# Mutating a minibinder against a Tll0287-like protein

The target was a Tll0287-like domain-containing protein from Cyclobacteriaceae.

Target sequence: MKKLTPIIPLLIFTQLLAACGDNKKIDRGVVEEVNKANEVKKVSDAEITAFAIKWGDEISQEAQTALIGTLQNAIGDKGITGAIDFCQTQALPITREVAEKHGVSIRRVSLKNRNPVNSPNDMEKTLLEAYAFNIENDIEIRPNIQKINDGEVLLYTRAITIPGALCLNCHGEPGKEVNEPTLEKIKAQYPEDKALGYKAGELRGMWSISLPKKEVVKNM

Starting binder sequence: SLERLIKVQEIKDKADAFFAKIRKSLEKRLSKNKSKKGRKKLKKKIKKLDFIKVLVNQEFVRLME

Folding the sequences together gives this model.
């Protein structure tokens, strides 16, 4: 399946759902009250999900803008090699500040992480592999949103790709895009680094944002 | 429209329940299987199921927009 069209999985799934049964033993008055409550819950859930997607988009863009801006300043001040310190000293505090501002949890995770703290858990790994599949098969990548913790948290994820040659100075192939002084500094500060050998357009990682349902509702 | 979002959310909830039911069945088979080869095959099926769920969920996000 080199090209996955989005219509086929949805159509197959909807046909499978049509086989559900009913329950005729329940009193009609009770069924009517349950149906009313279910309709109100469906409206609330749909609105919560739609807002959570929008809010995750806004939070991830805010965090990315802050990180990119700080990284660009570091490169301007210290050059590419000198800016390697940025990941160790600045990237996590900037992300944490945005997370605290919104009352959410934010992680940047990768299958090929430079900082060990950015290693994905099992769920995040599956999401990253799906994003990599999308990119490899020219399928448009989109955010993901899932209920976790018994519906108390909505997990929003958004892929991060390598945009171009500037990023390859630190993430490209050693001895090609990554010069020797930069490689030496990466290895000294990140002895477990896995974030070399990238190409433009490749999946770098993803934003993994845990949105407490209460905070989603509060901010609607 | 709000009616469209409600219909999309309903289908997503049914999809999530369907995937959860299949996953529970595979986990039960995994807990009963003692062979190294059989367990590896079942774990691979569970991983594939989770992967397909993510791809389907991305479509529901598009429809929610």
């Amino acid at each position: 399946m080199k090209k996955l069209t989005p219509i086929i999985p949805l159509l197959i799934f909807t046909q499978l759902l049509a086989a559900c049964g009913d329950n005729k033993k329940i009193d009609r008055g009770v069924v009517e009250e349950v149906n009313k409550a279910n309709e109100v819950k469906k409206v609330s859930d749909a609105e919560i999900t739609a807002f959570a997607i929008k809010w995750g988009d806004e939070i991830s863009q805010e965090a990315q803008t802050a990180l990119i801006g700080t990284l660009q300043n570091a490169i301007g001040d210290k050059g590419i090699t000198g800016a390697i310190d940025f990941c160790q000293t600045q990237a996590l505090p900037i992300t944490r500040e945005v997370a605290e501002k919104h009352g959410v949890s934010i992680r940047r995770v990768s299958l090929k992480n430079r900082n060990p703290v950015n290693s994905p858990n099992d769920m995040e790994k599956t999401l990253l592999e799906a994003y990599a599949f999308n990119i490899e098969n020219d399928i448009e990548i989109r955010p993901n949103i899932q209920k976790i913790n018994d519906g108390e948290v909505l997990l929003y994820t958004r892929a991060i790709t390598i945009p171009g040659a500037l990023c390859l100075n630190c993430h490209g192939e050693p001895g090609k895009e990554v010069n020797e002084p930069t490689l030496e500094k990466i290895k000294a500060q990140y002895p477990e680094d896995k974030a070399l050998g990238y190409k433009a357009g490749e999946l770098r990682g993803m934003w993994s944002i845990s949105l407490p349902k209460k905070e989603v509702v509060k901010n609607m | 429209s709000l009616e469209r979002l409600i219909k999309v959310q309903e289908i997503k909830d049914k999809a999530d329940a369907f995937f959860a039911k299949i996953r529970k069945s595979l986990e039960k088979r995994l807990s009963k299987n003692k062979s190294k080869k059989g367990r590896k095959k079942l774990k691979k099926k569970i991983k594939k199921l989770d992967f397909i769920k993510v791809l389907v969920n991305q479509e529901f996000v598009r429809l929610m927009e």

All structures were predicted, and every outcome came from comparing computed interfaces, not from measurement.

## Both binder helices

The first mutant changed Q to E at position 9, in the binder's first helix, and F to L at position 51, in its second. It ranked better than the starting design. E9 kept the glutamine's packing against target D45 and A46 and its hydrogen bond to target T49, and added a salt bridge with target K147. The smaller L51 still rested on target A130 and F133 but no longer reached E129. This comparison could not separate the two mutations, and both entered the template, the best design so far.

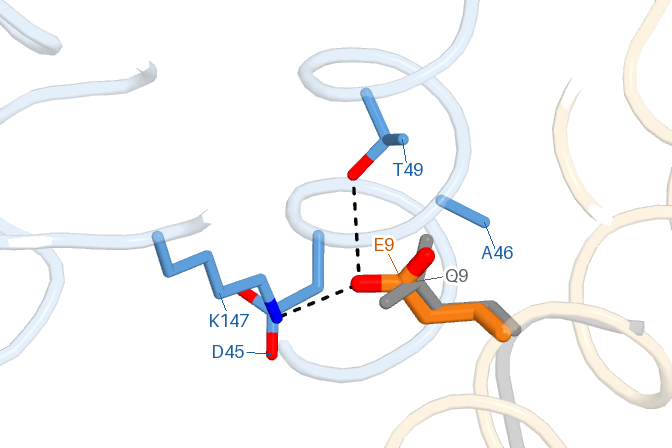
Q to E at position 9, with the old side chain in gray, the new one in orange and target D45, A46, T49 and K147 in blue. Only one of the repeated predictions is pictured each time, with dashes for its possible hydrogen bonds; the text goes by what most predictions agree on, which may be fewer bonds.

Changing V to T at position 54 and N to Y at position 57 gave a mutant that ranked far worse. In the template, V54 lay against target L127 and A130, while N57 hydrogen-bonded to target N144 and the backbone of I145. The mutant could not be placed reliably on the target. A hydroxyl on a nonpolar patch or a bulky ring in place of a small amide could have been responsible.

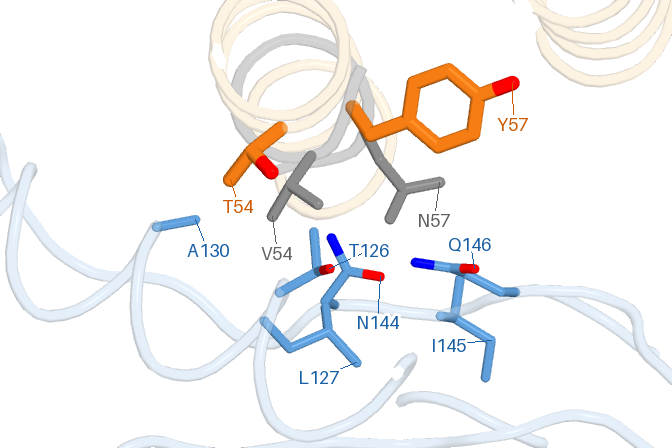
V to T at position 54 and N to Y at position 57, overlaid on the template's pose near target L127, A130, N144 and I145.

The reversal of E to Q at position 9 ranked about the same, so E9 stayed. Glutamine gave up the salt bridge with target K147 but held the other contacts. The bridge therefore seemed to add little, leaving the leucine at binder position 51 as the likelier source of the first improvement.

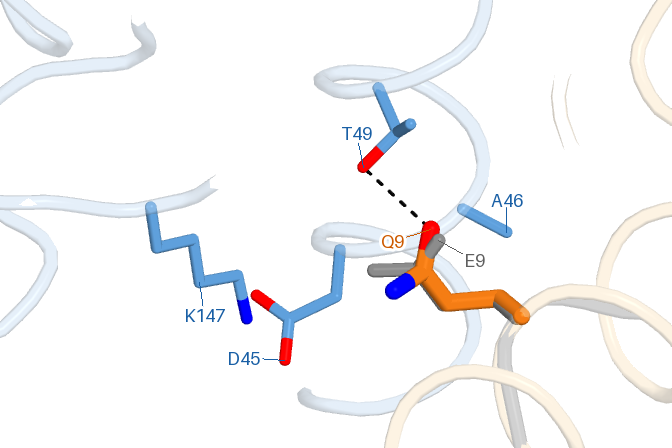
E to Q at position 9, beside target D45, A46, T49 and K147.

Pairing E to Q at position 9 with S to G at position 25 also left the ranking essentially unchanged. This time binder positions 9 and 13 both lost their salt bridges with target K147, again suggesting that these pairings mattered little. Position 25, further along the first helix, made no consistent contact with either residue. Neither mutation was kept.

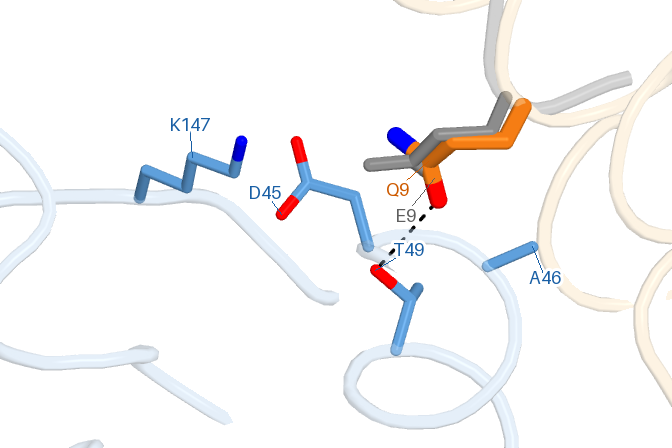
E to Q at position 9 in the double mutant, with target D45, A46, T49 and K147.

## Along the second helix

With R to E at position 62, the design ranked worse. The binder's arginine had packed against target R142 despite their like charges, and glutamate kept that packing while forming a salt bridge. The exchange looked favorable, and the contacts did not explain the result.

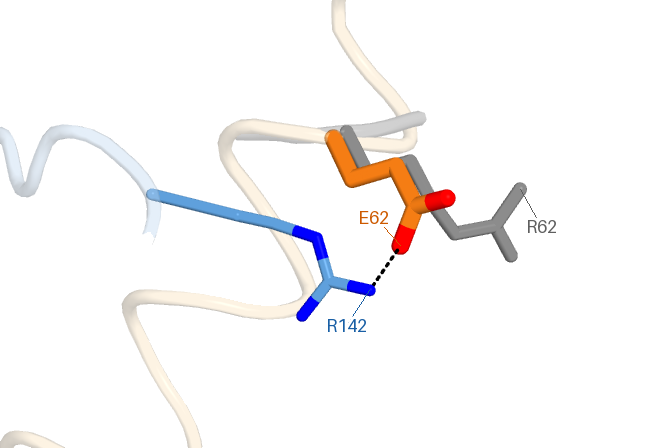
R to E at position 62, next to target R142.

A mutant carrying D to P at position 50 and L to I at position 51 ranked worse. D50 had leaned on target T126, which proline only grazed. I51 touched target E129 and A130 in place of A130 and F133, and binder K47 lost its salt bridge with E129. Proline, and to a lesser degree the branched isoleucine, can be awkward in a helix, so either might have shifted this stretch.

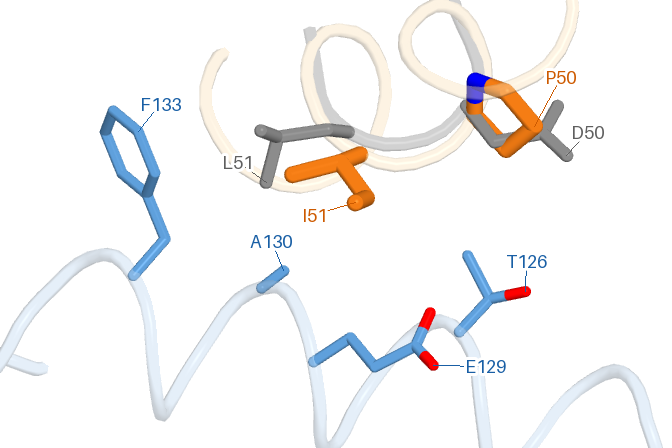
D to P at position 50 and L to I at position 51, with target T126, E129, A130 and F133.

The single change of L to P at position 55 ranked far worse. Leucine had rested against target F133, and the mutant had no dependable placement. Proline lacks the backbone hydrogen that helical bonding needs, so it probably distorted the helix in the middle of the binding face.

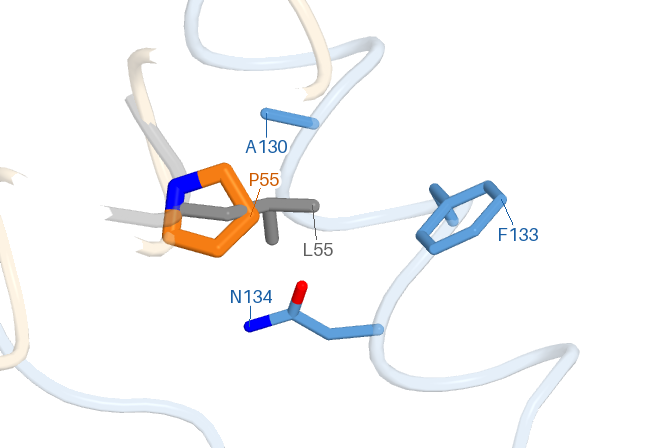
L to P at position 55, overlaid on the template's pose near target A130, F133 and N134.

Next came L to F at position 55 with Q to F at position 58, which ranked better. F55 covered target A130 as well as F133, while binder L51 moved its contact from F133 to T126. F58 traded a hydrogen bond with target N134 for packing against target Y131, R142, P143 and N144. Broader coverage by the rings plausibly explained the gain, although neither could be credited alone. Both joined the template.

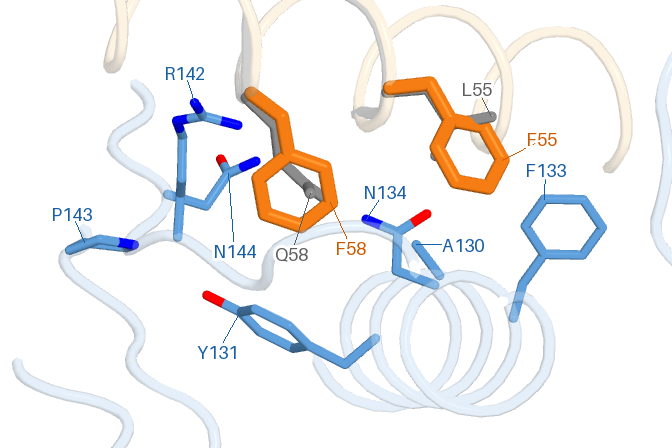
L to F at position 55 and Q to F at position 58, among target A130, Y131, F133, N134, R142, P143 and N144.

Mutating V to S at position 54 made the design rank far worse. Valine had sat against target L127 and A130, and with serine the predicted arrangement became uncertain. As in the earlier threonine mutant, a hydroxyl had replaced hydrocarbon, but here the mutation stood alone. The patch apparently needed a nonpolar side chain large enough to cover it.

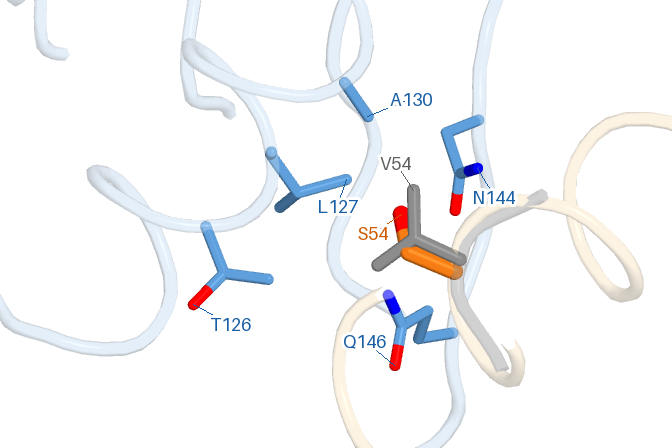
V to S at position 54, overlaid on the template's pose near target L127, A130 and N144.

The combination of I to L at position 52 and F to H at position 58 ranked far worse. Position 52 had no lasting contact before or after. H58 hydrogen-bonded to the backbone of target E140 and lay against I141 and R142, abandoning target Y131, P143 and N144. That lost packing made the more polar ring the likelier cause, though the mutations were not separated.

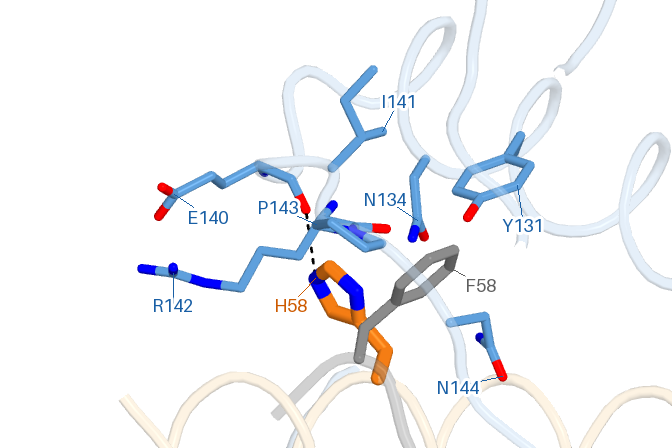
F to H at position 58, with target Y131, E140, I141, R142, P143 and N144.

For N to K at position 57, the ranking was far worse. In this template the asparagine only brushed target N144, I145 and Q146, yet the lysine mutant yielded no trustworthy complex. A long, charged side chain may have fitted poorly beside that target strand, a size limit also consistent with the earlier tyrosine mutant.

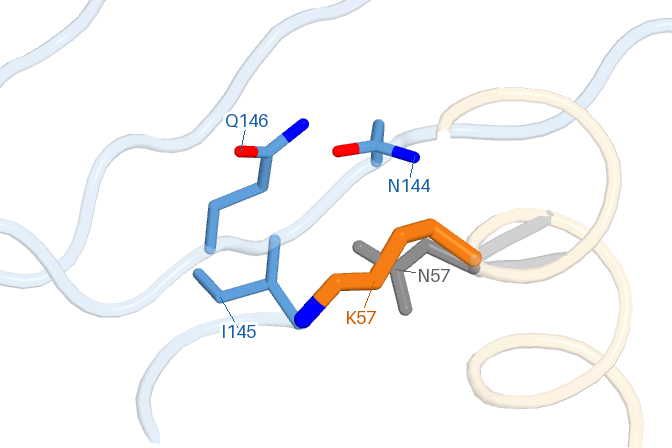
N to K at position 57, alongside target N144, I145 and Q146.

Switching L to N at position 51 ranked far worse. Leucine had packed against target T126 and A130, whereas asparagine made only glancing contact with T126 and E129. Binder N57 gained contacts with the target strand, but these evidently did not compensate. Like position 54, this site seemed to favor a nonpolar surface against the target helix.

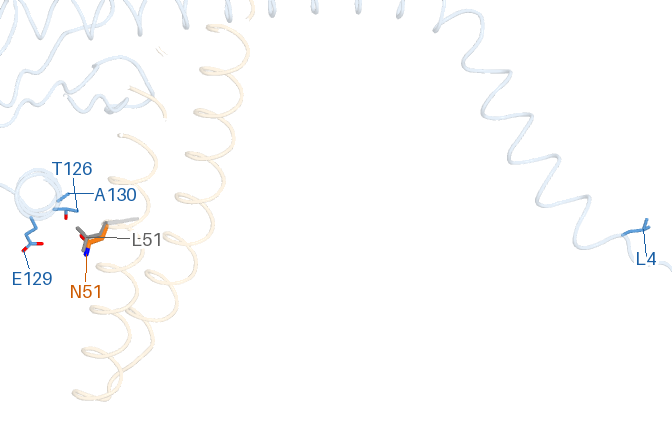
L to N at position 51, with target T126, E129 and A130.

The mutant with N to S at position 57 and F to Q at position 58 ranked worse. S57 made hydrogen bonds to target N144, Q146 and the backbone of I145, and Q58 recovered its bond to target N134. The phenylalanine's broad packing was gone, however. The added hydrogen bonds probably could not replace it, although serine's own effect remained unknown.

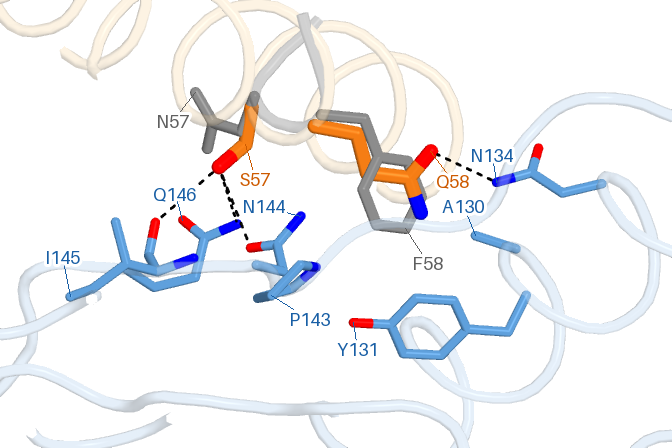
N to S at position 57 and F to Q at position 58, near target Y131, N134, P143, N144, I145 and Q146.

## The first helix and the second helix's flank

Together, L to Y at position 2 and F to Y at position 55 ranked far worse. Y2 kept the leucine's contacts with target V43 and E47 and added a hydrogen bond to E47. Y55 bonded to target N134 and the backbone of A130 but left F133, and binder V54 lost its packing on A130. Accommodating the hydroxyl may have pulled the ring off its nonpolar seat, though a cost from Y2 could not be excluded.

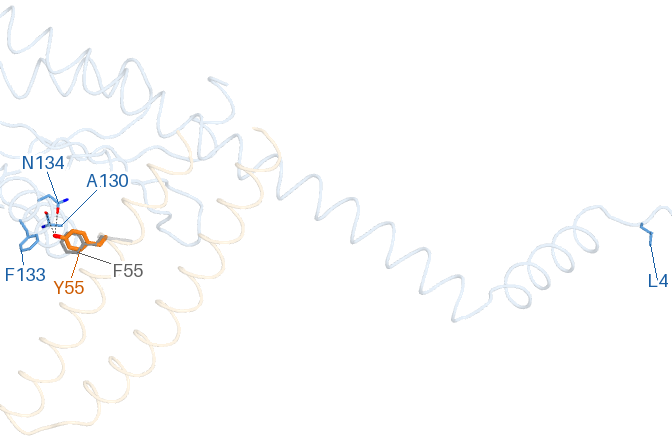
F to Y at position 55, with target A130, F133 and N134.

A change of F to Y at position 19 ranked about level with the template and was not kept. Neither ring made sustained contact with the target from this part of the first helix, which probably explained why a hydroxyl was tolerated here.

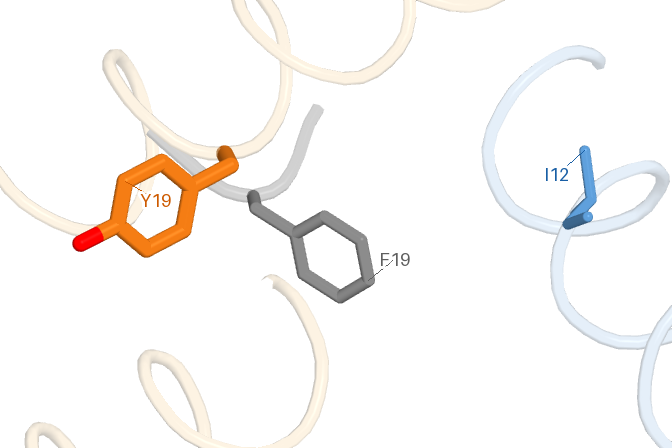
F to Y at position 19, shown with target I12.

Introducing R to F at position 62 gave a worse ranking. Phenylalanine still lay against target R142 and removed the like-charge pairing, but binder E65 now sat near the similarly negative target D57. That repulsion may have contributed, though the contacts offered no common reason why arginine outranked both glutamate and phenylalanine.

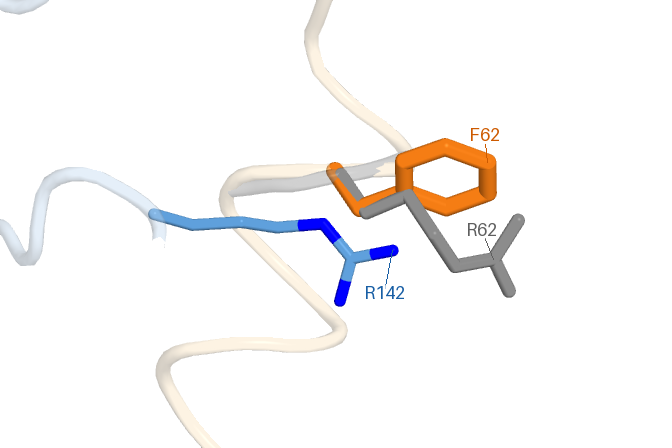
R to F at position 62, beside target R142.

With K to M at position 12, the mutant ranked better and became the template. Lysine had only skimmed target I145, while methionine packed against target K147. Binder N57 also gained a hydrogen bond to the backbone of target I145, and binder M64 lost contact with target A50. An uncharged, flexible side chain could plausibly lie along the hydrocarbon stem of K147 without repelling its positive tip.

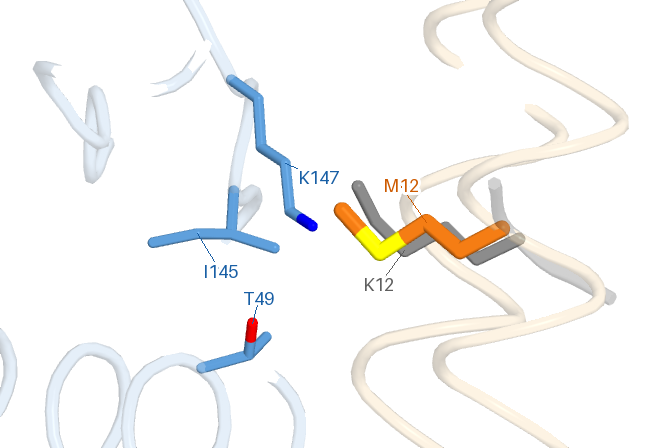
K to M at position 12, with target T49, I145 and K147.

## The whole interface

That last template was the best design overall, ranking far better than the start with a confidently predicted interface. It carried Q to E at position 9, K to M at position 12, F to L at position 51, L to F at position 55 and Q to F at position 58.

Final binder sequence: SLERLIKVEEIMDKADAFFAKIRKSLEKRLSKNKSKKGRKKLKKKIKKLDLIKVFVNFEFVRLME

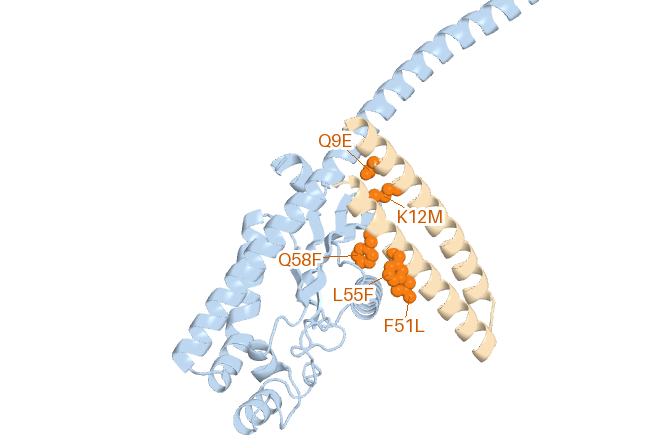
The final complex, with the target in pale blue, the binder in pale orange and side chains that differ from the start as orange spheres.

The predictions favored a nonpolar face on the binder's second helix. Binder L51 and V54 covered target T126, L127 and A130, binder F55 met target A130 and F133, and binder F58 spanned target Y131 and R142 to N144. Beside this face they favored a compact asparagine at position 57, arginine at 62 and methionine at 12, against target K147. Position 9 accepted either glutamate or glutamine.

They disfavored polar replacements at binder positions 51 and 54, long or bulky side chains at 57, and proline in the second helix. Tyrosine at 55 and histidine or glutamine at 58 also appeared unfavorable, though these were tested only alongside other mutations. For predicted binding to this target, preserving nonpolar packing generally counted for more than adding hydrogen bonds or salt bridges.